# Side-chain changes in a minibinder against a bacterial plasmid maintenance system killer protein

The target is a bacterial plasmid maintenance system killer protein, with the sequence: MQIEYKSRGIEKVCTNAHEAEKKHGKNMAAKIHQRIDEITAADSVEMLIQYKIGGCHILKGDRKKQYAMVLIQPYRLVFEMKGSEIQIVRVIEIIDYH

The starting minibinder has the sequence: SVADAMIELVALKLVYPDPKEEFSGDDPASQYLRGVVEELEEIEKSMSPEERAMVEKMLNDPTFQKMAKKLLKRLVKRAQ

A model of the two together, with the target as the first chain:
């Protein structure tokens, strides 16, 4: 799937190893980039959910229509889907999930 | 994690009939990749019946096969 980013900050973290390591450490940076690779390689969000790739699941409440993938606990990578026929992933942020 | 290991295991099985033979050289990349294969084989032995069923489903899904092959190419390049 094609990927876009909500902000330059999240884009730098998701696309640049040095920026991710500086902000989050080496282990977290590797996991972030693993999740980005999985999203890039997948044909649909339904595939990510079906096979629990990165623990992918739909969020509820305030984050209705958003999806999460597991990083290093307690952190999640949050994204939303754009488009109807061609799915584009919009990466939103990394959150601390208690 | 076990979930991440299952995806790598499926990718290896789809691309390499004998991963240990494929990575049999003495170079550092081959040594690293053999270590990865051994770890995944140990995890495979400890998988639950439910986890084994998911692996079988992945192995028979052409859409998953396509994704898994892309991810494996990256893993191999990273070792080199």

All structures and binding effects described here are computed, and would need experiments to confirm them.

## Helices 3 and 4 of the binder

Taken alone, the Lys57→Arg candidate is predicted to bind about as tightly as the starting sequence, which remains the working design. Lys57, in helix 3, rests against target Tyr51, whereas arginine only grazes that ring, suggesting that this contact contributes little.

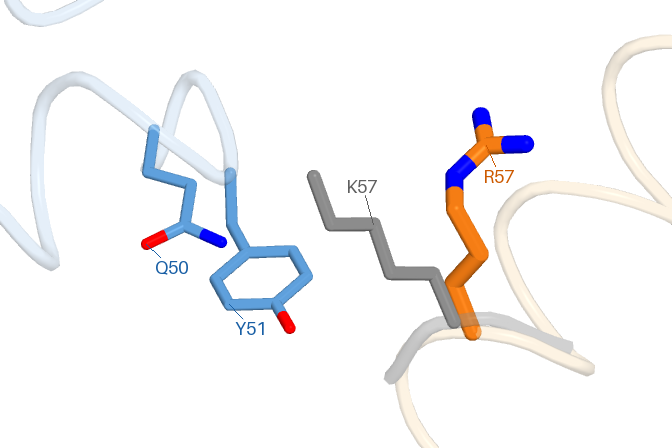
Lys57→Arg beside target Gln50 and Tyr51, with the old side chain in gray, the new one in orange and target residues in blue. Throughout, dashed lines are the polar contacts of just the one model drawn; the text follows the consensus of the predictions, so the two can differ.

The next candidate pairs Thr63→Lys with Arg74→Leu, and its predicted binding is stronger than the working design's. Both positions lie in helix 4. Lys63 keeps threonine's contact with target Met47 but not with Asp43. Leu74 gives up a salt bridge to target Asp37 while still lying against it, and also reaches target Thr40. Nearby, binder Lys70 gains a salt bridge to target Asp43. Neither change can be credited separately, and both are carried forward.

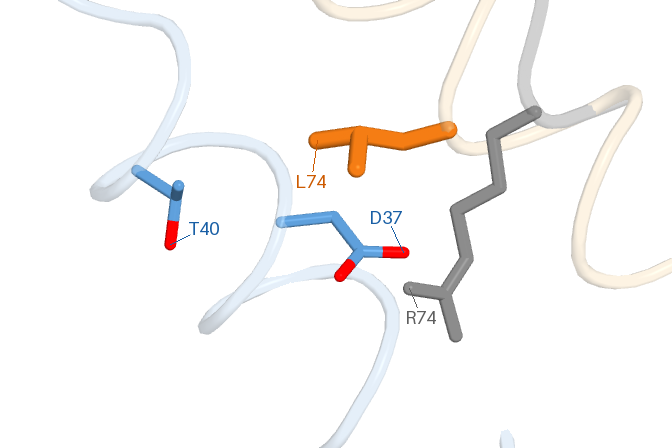
Arg74→Leu beside target Asp37 and Thr40.

Met58→Val with Lys63→Phe is expected to render the binder far less potent at binding than the working design, which is retained. Binder Met58 normally covers target Tyr51, and binder Lys63 meets target Met47. The candidate cannot be placed reliably on the target, so the cause remains unresolved.

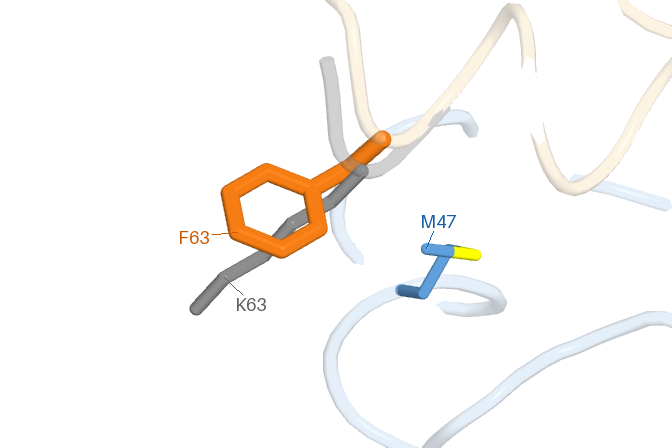
Lys63→Phe beside target Met47.

## The binder's loops and helix 4

On its own, Asp4→Ser gives a candidate modelled to bind about as tightly as the working design, and it is not adopted. Asp4, in the N-terminal loop, forms salt bridges with target Lys31 and Arg35 but sits near the like charge of target Glu38. Serine instead hydrogen-bonds to Arg35 and Glu38, so relief of repulsion may offset the lost attraction.

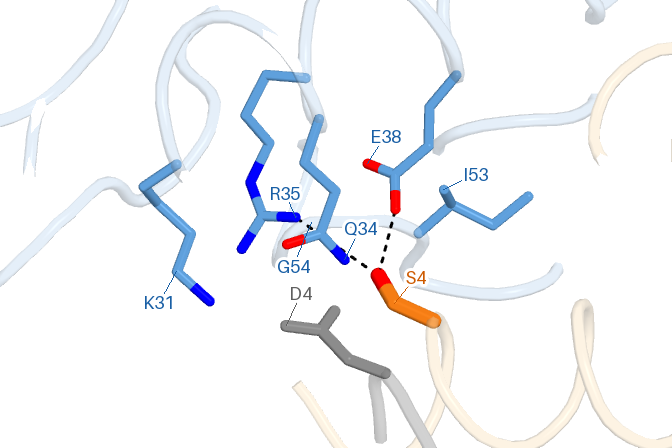
Asp4→Ser among target Lys31, Gln34, Arg35 and Glu38.

Set against the working design, Leu74→Glu is weaker in predicted binding. Leucine's packing against target Asp37 and Thr40 gives way to a carboxylate close to that of Asp37. Repulsion and lost packing probably both contribute, and leucine stays.

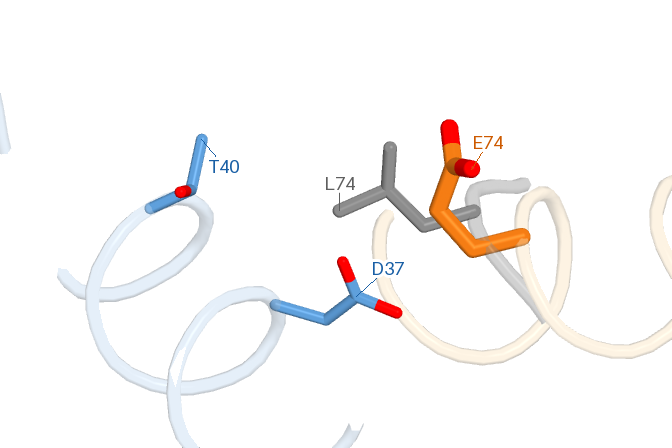
Leu74→Glu beside target Asp37 and Thr40.

Lys66→Tyr with Met67→Glu is predicted to leave the binder far less potent at binding, and the pair is set aside. In the working design, Lys66 forms a salt bridge with target Asp43, while Met67 nestles among target Glu38, Ala41, Ala42 and Ile53. A charge in that largely nonpolar patch could be costly, but no dependable bound structure emerges and the changes are not separated.

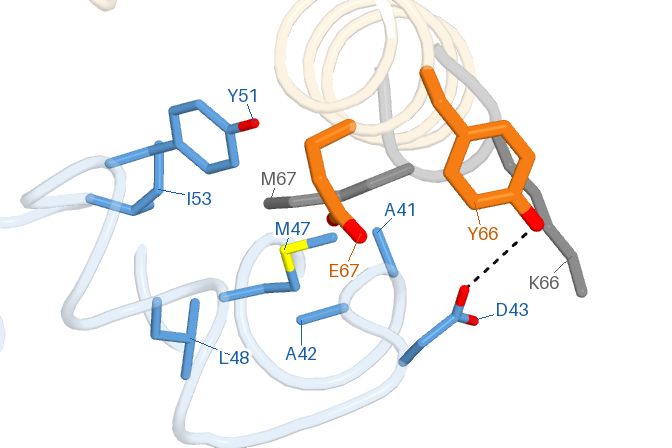
Lys66→Tyr and Met67→Glu near target Ala41, Ala42, Asp43, Met47 and Ile53.

Taken alone, the Asp61→Asn candidate is expected to bind about as tightly as the working design, so aspartate remains. This loop residue keeps its hydrogen bond to target Tyr51, although it no longer packs against it. The negative charge appears dispensable.

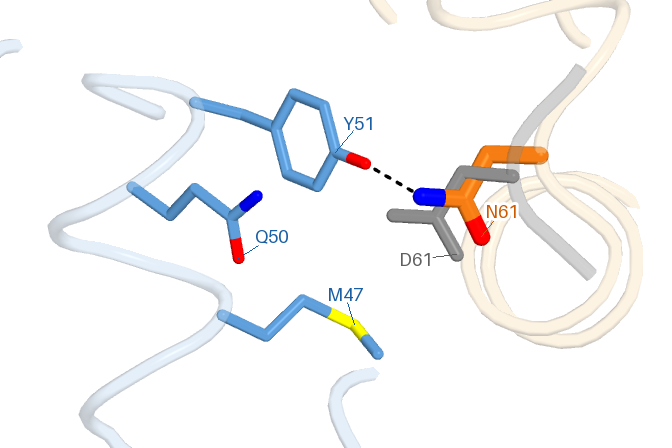
Asp61→Asn near target Met47, Gln50 and Tyr51.

For Asp4→Leu versus the working design, computed binding is weaker. Leucine leans on target Gln34 but cannot pair with target Lys31 and Arg35. A bulky nonpolar group seems a poor exchange in such charged surroundings, and the change is dropped.

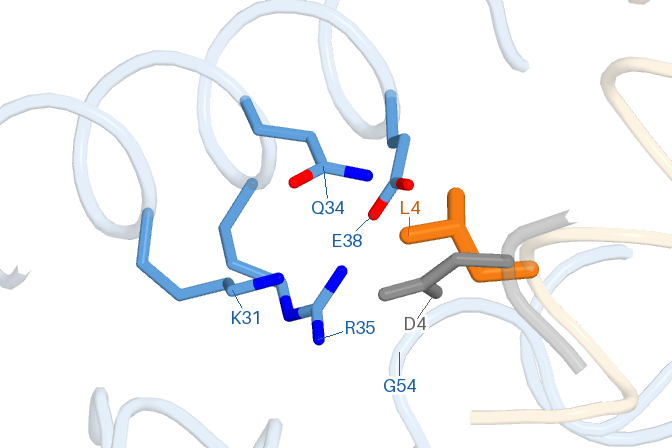
Asp4→Leu among target Lys31, Gln34, Arg35 and Glu38.

Asp4→Asn is modelled to make the binder less potent at binding than the working design, and it is not kept. Asparagine only brushes target Gln34, Arg35, Glu38 and Gly54. It apparently forfeits the salt bridges without gaining the hydrogen bonds that serine makes.

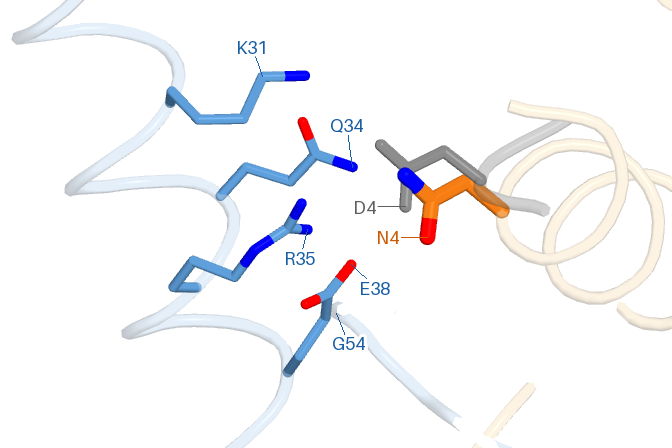
Asp4→Asn among target Lys31, Gln34, Arg35, Glu38 and Gly54.

## The target surface from Lys31 to Ile53

By itself, Phe64→Leu yields a candidate predicted to bind more tightly than the working design, which it replaces. Phenylalanine at this helix 4 position touches target Met47 and Tyr51, and leucine only Tyr51, so local packing does not explain the gain. The binder may settle differently: its Asp4 backbone gains a hydrogen bond to target Arg35, its Ile7 reaches target Glu38, and its Glu8 hydrogen-bonds to target Gln34.

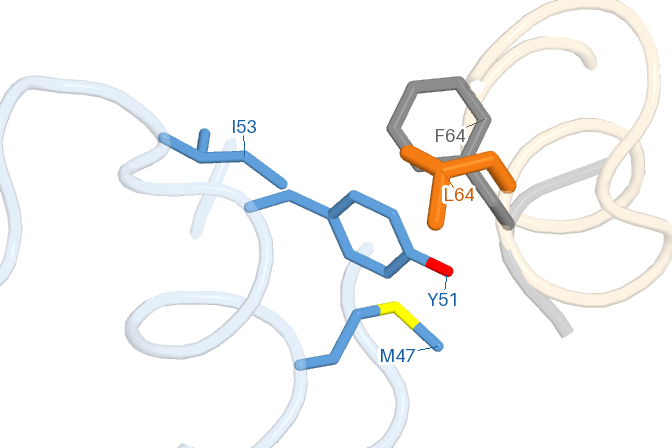
Phe64→Leu beside target Met47, Tyr51 and Ile53.

With Ile7→Lys and Leu71→His together, predicted binding is far weaker than the working design's. Lys7, in helix 1, stays against target Ile53 and forms a salt bridge with target Glu38. His71, in helix 4, retains leucine's contacts with target Asp37 and Glu38 but loses Ala41, and the newly gained hydrogen bonds near the binder's N-terminus disappear. One or both positions may need a nonpolar side chain, and neither change is kept.

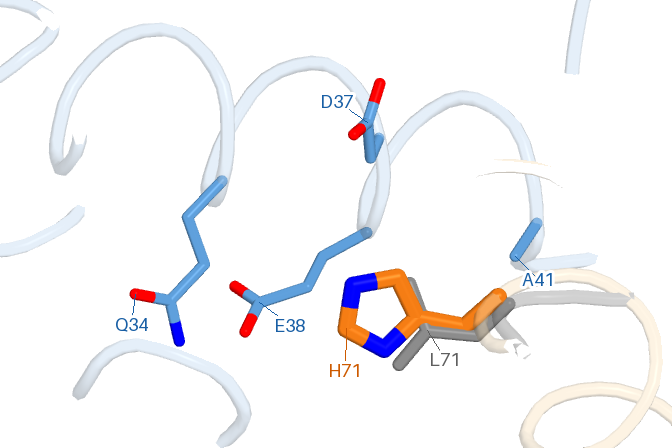
Leu71→His near target Gln34, Asp37, Glu38 and Ala41.

Lys70→Tyr is expected to lower binding potency relative to the working design, so lysine stays. Both side chains lie against target Ala41, but tyrosine cannot form the salt bridge to target Asp43. That loss may explain the result, together with hydrogen bonds lost by binder Asp4 and Glu8.

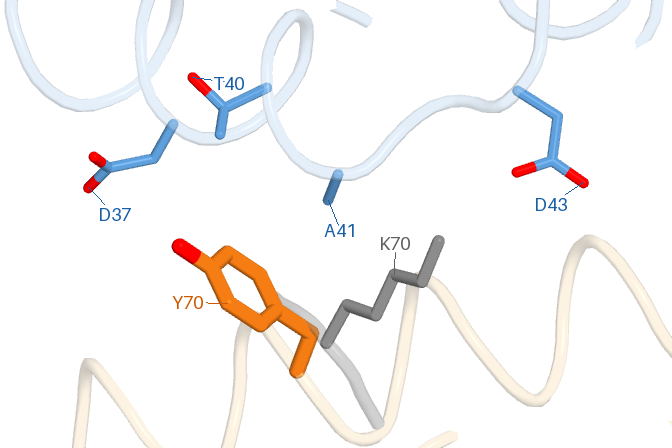
Lys70→Tyr near target Asp37, Thr40, Ala41 and Asp43.

Taken alone, the Asp4→Gly candidate is computed to bind about as tightly as the working design, which stands. The salt bridges vanish, but the backbone hydrogen bonds to target Gln34 and Arg35 persist. Glycine and serine together suggest that a very small residue can do without the charge, whereas the larger leucine and asparagine cannot.

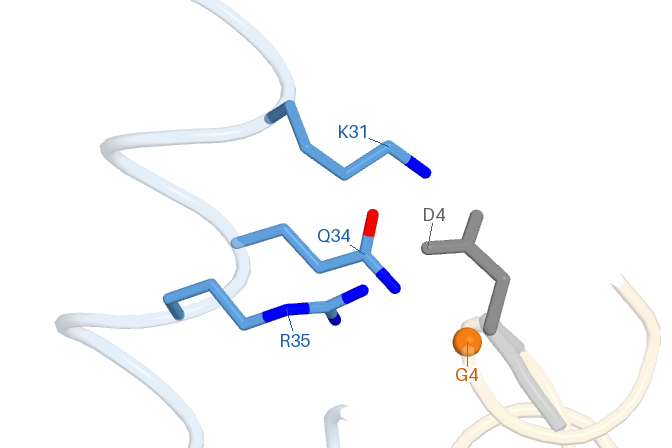
Asp4→Gly beside target Lys31, Gln34 and Arg35.

Compared with the working design, Leu64→Trp is stronger in predicted binding, and it is carried forward. Where leucine meets only target Tyr51, the broad indole ring spans target Met47, Gln50, Tyr51 and Ile53. Binder Lys63 also gains contact with Met47 and a hydrogen bond to Gln50. This wider coverage plausibly outweighs the loss of the hydrogen bond from binder Asp61 to target Tyr51 and of the contact between binder Met67 and target Ile53.

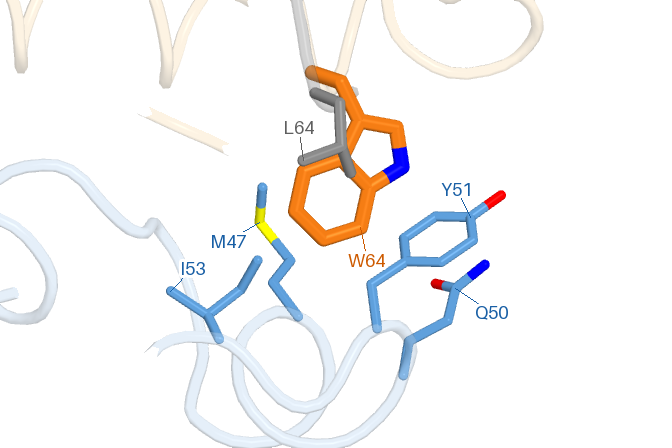
Leu64→Trp against target Met47, Gln50, Tyr51 and Ile53.

## The N-terminal loop and the binding face of helix 4

Asp4→Lys with Leu74→Phe is predicted to render the binder far less potent at binding than the working design, and both are discarded. The bound arrangement is too uncertain to interpret. Lysine could be repelled by target Lys31 and Arg35, the partners of aspartate, and phenylalanine could crowd leucine's site at target Asp37 and Thr40, but neither effect is isolated.

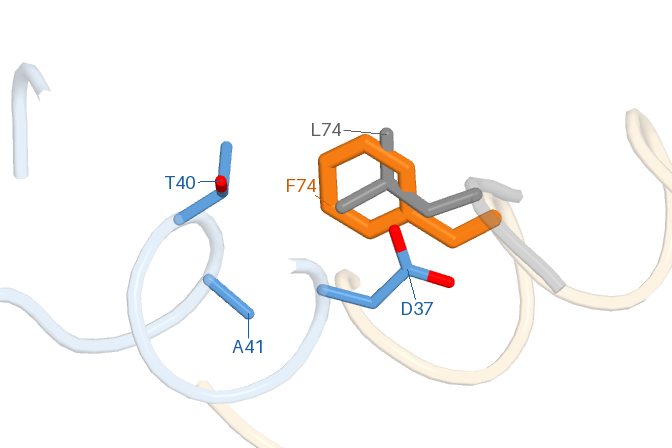
Leu74→Phe near target Asp37, Thr40 and Ala41.

On its own, Lys66→Arg produces a candidate modelled to bind far less tightly than the working design, so lysine is retained. Either residue forms a salt bridge with target Asp43, leaving the size of the effect unexplained locally. Farther away, binder Asp4 loses its backbone hydrogen bonds to target Gln34 and Arg35, and binder Glu8 its bond to Gln34, which may reflect a shift of the whole binder.

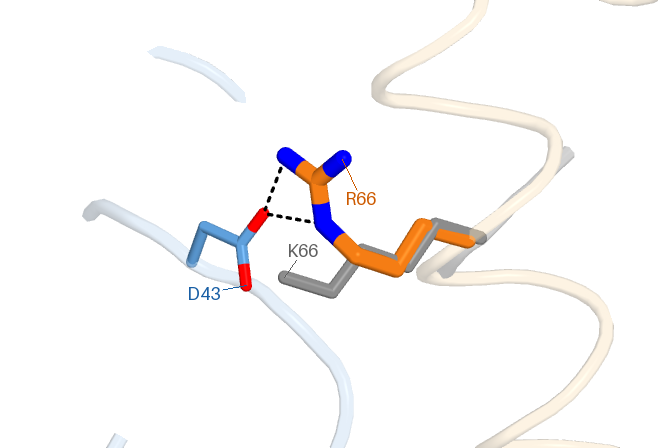
Lys66→Arg beside target Asp43.

For Ala3→Glu with Trp64→Leu versus the working design, expected binding is weaker, and the pair is not adopted. Binder Ala3 shares a backbone hydrogen bond with target Gly54, whereas glutamate only skims target Lys52 and Gly54. Leu64 keeps target Met47 and Tyr51 but loses Gln50 and Ile53. The earlier comparison of leucine with tryptophan suggests that position 64 could account for the decline, leaving the effect of Glu3 uncertain.

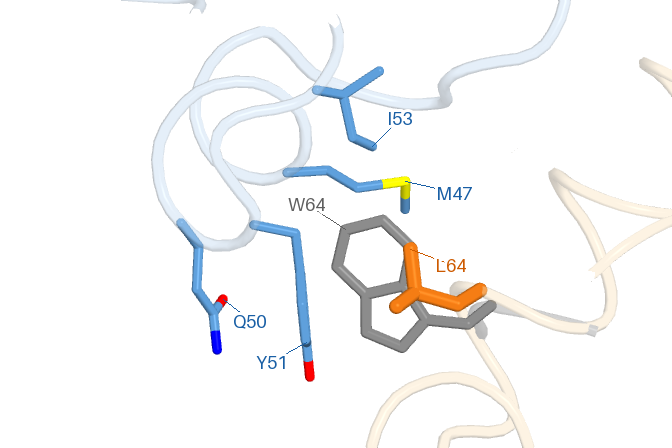
Trp64→Leu against target Met47, Gln50, Tyr51 and Ile53.

## The interface as a whole

The best design overall carries Thr63→Lys, Phe64→Trp and Arg74→Leu. It is predicted to bind far more strongly than the starting design, through a confidently modelled interface.

Its sequence is: SVADAMIELVALKLVYPDPKEEFSGDDPASQYLRGVVEELEEIEKSMSPEERAMVEKMLNDPKWQKMAKKLLKLLVKRAQ

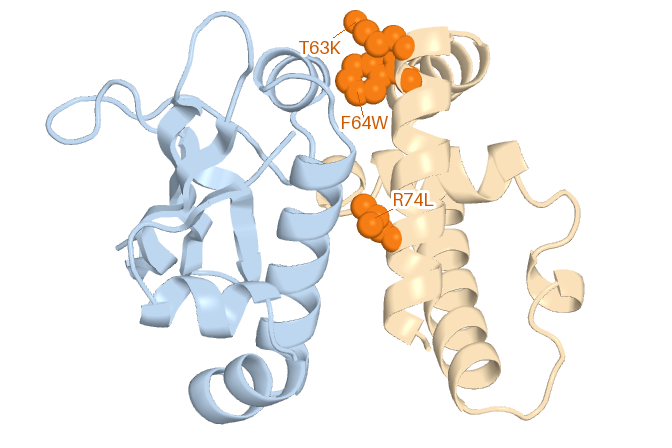
The final complex, with the target in pale blue, the binder in pale orange and the side chains that differ from the start as orange spheres.

The predictions favor a binder whose helix 4 presents a largely nonpolar face. Tryptophan is the preferred residue tried at position 64, covering the patch around target Tyr51, although bulk alone is no guide, since leucine outranks phenylalanine. Binder Met67, Leu71 and Leu74 extend this face across target Ala41 and its neighbors, while binder Met6, Met54 and Met58 gather around Tyr51. Basic residues border the packing: binder Lys63 meets target Met47 and Gln50, binder Lys66 pairs with target Asp43, and binder Arg78 with target Asp37. The binder's N-terminal loop adds backbone hydrogen bonds from positions 3 and 4, the latter accepting aspartate, serine or glycine.

The predictions disfavor leucine or asparagine at binder position 4, arginine at 66, tyrosine at 70 and glutamate at 74. With less certainty, because the evidence comes from paired changes, they also argue against charged or polar replacements for binder Ile7, Met67 and Leu71.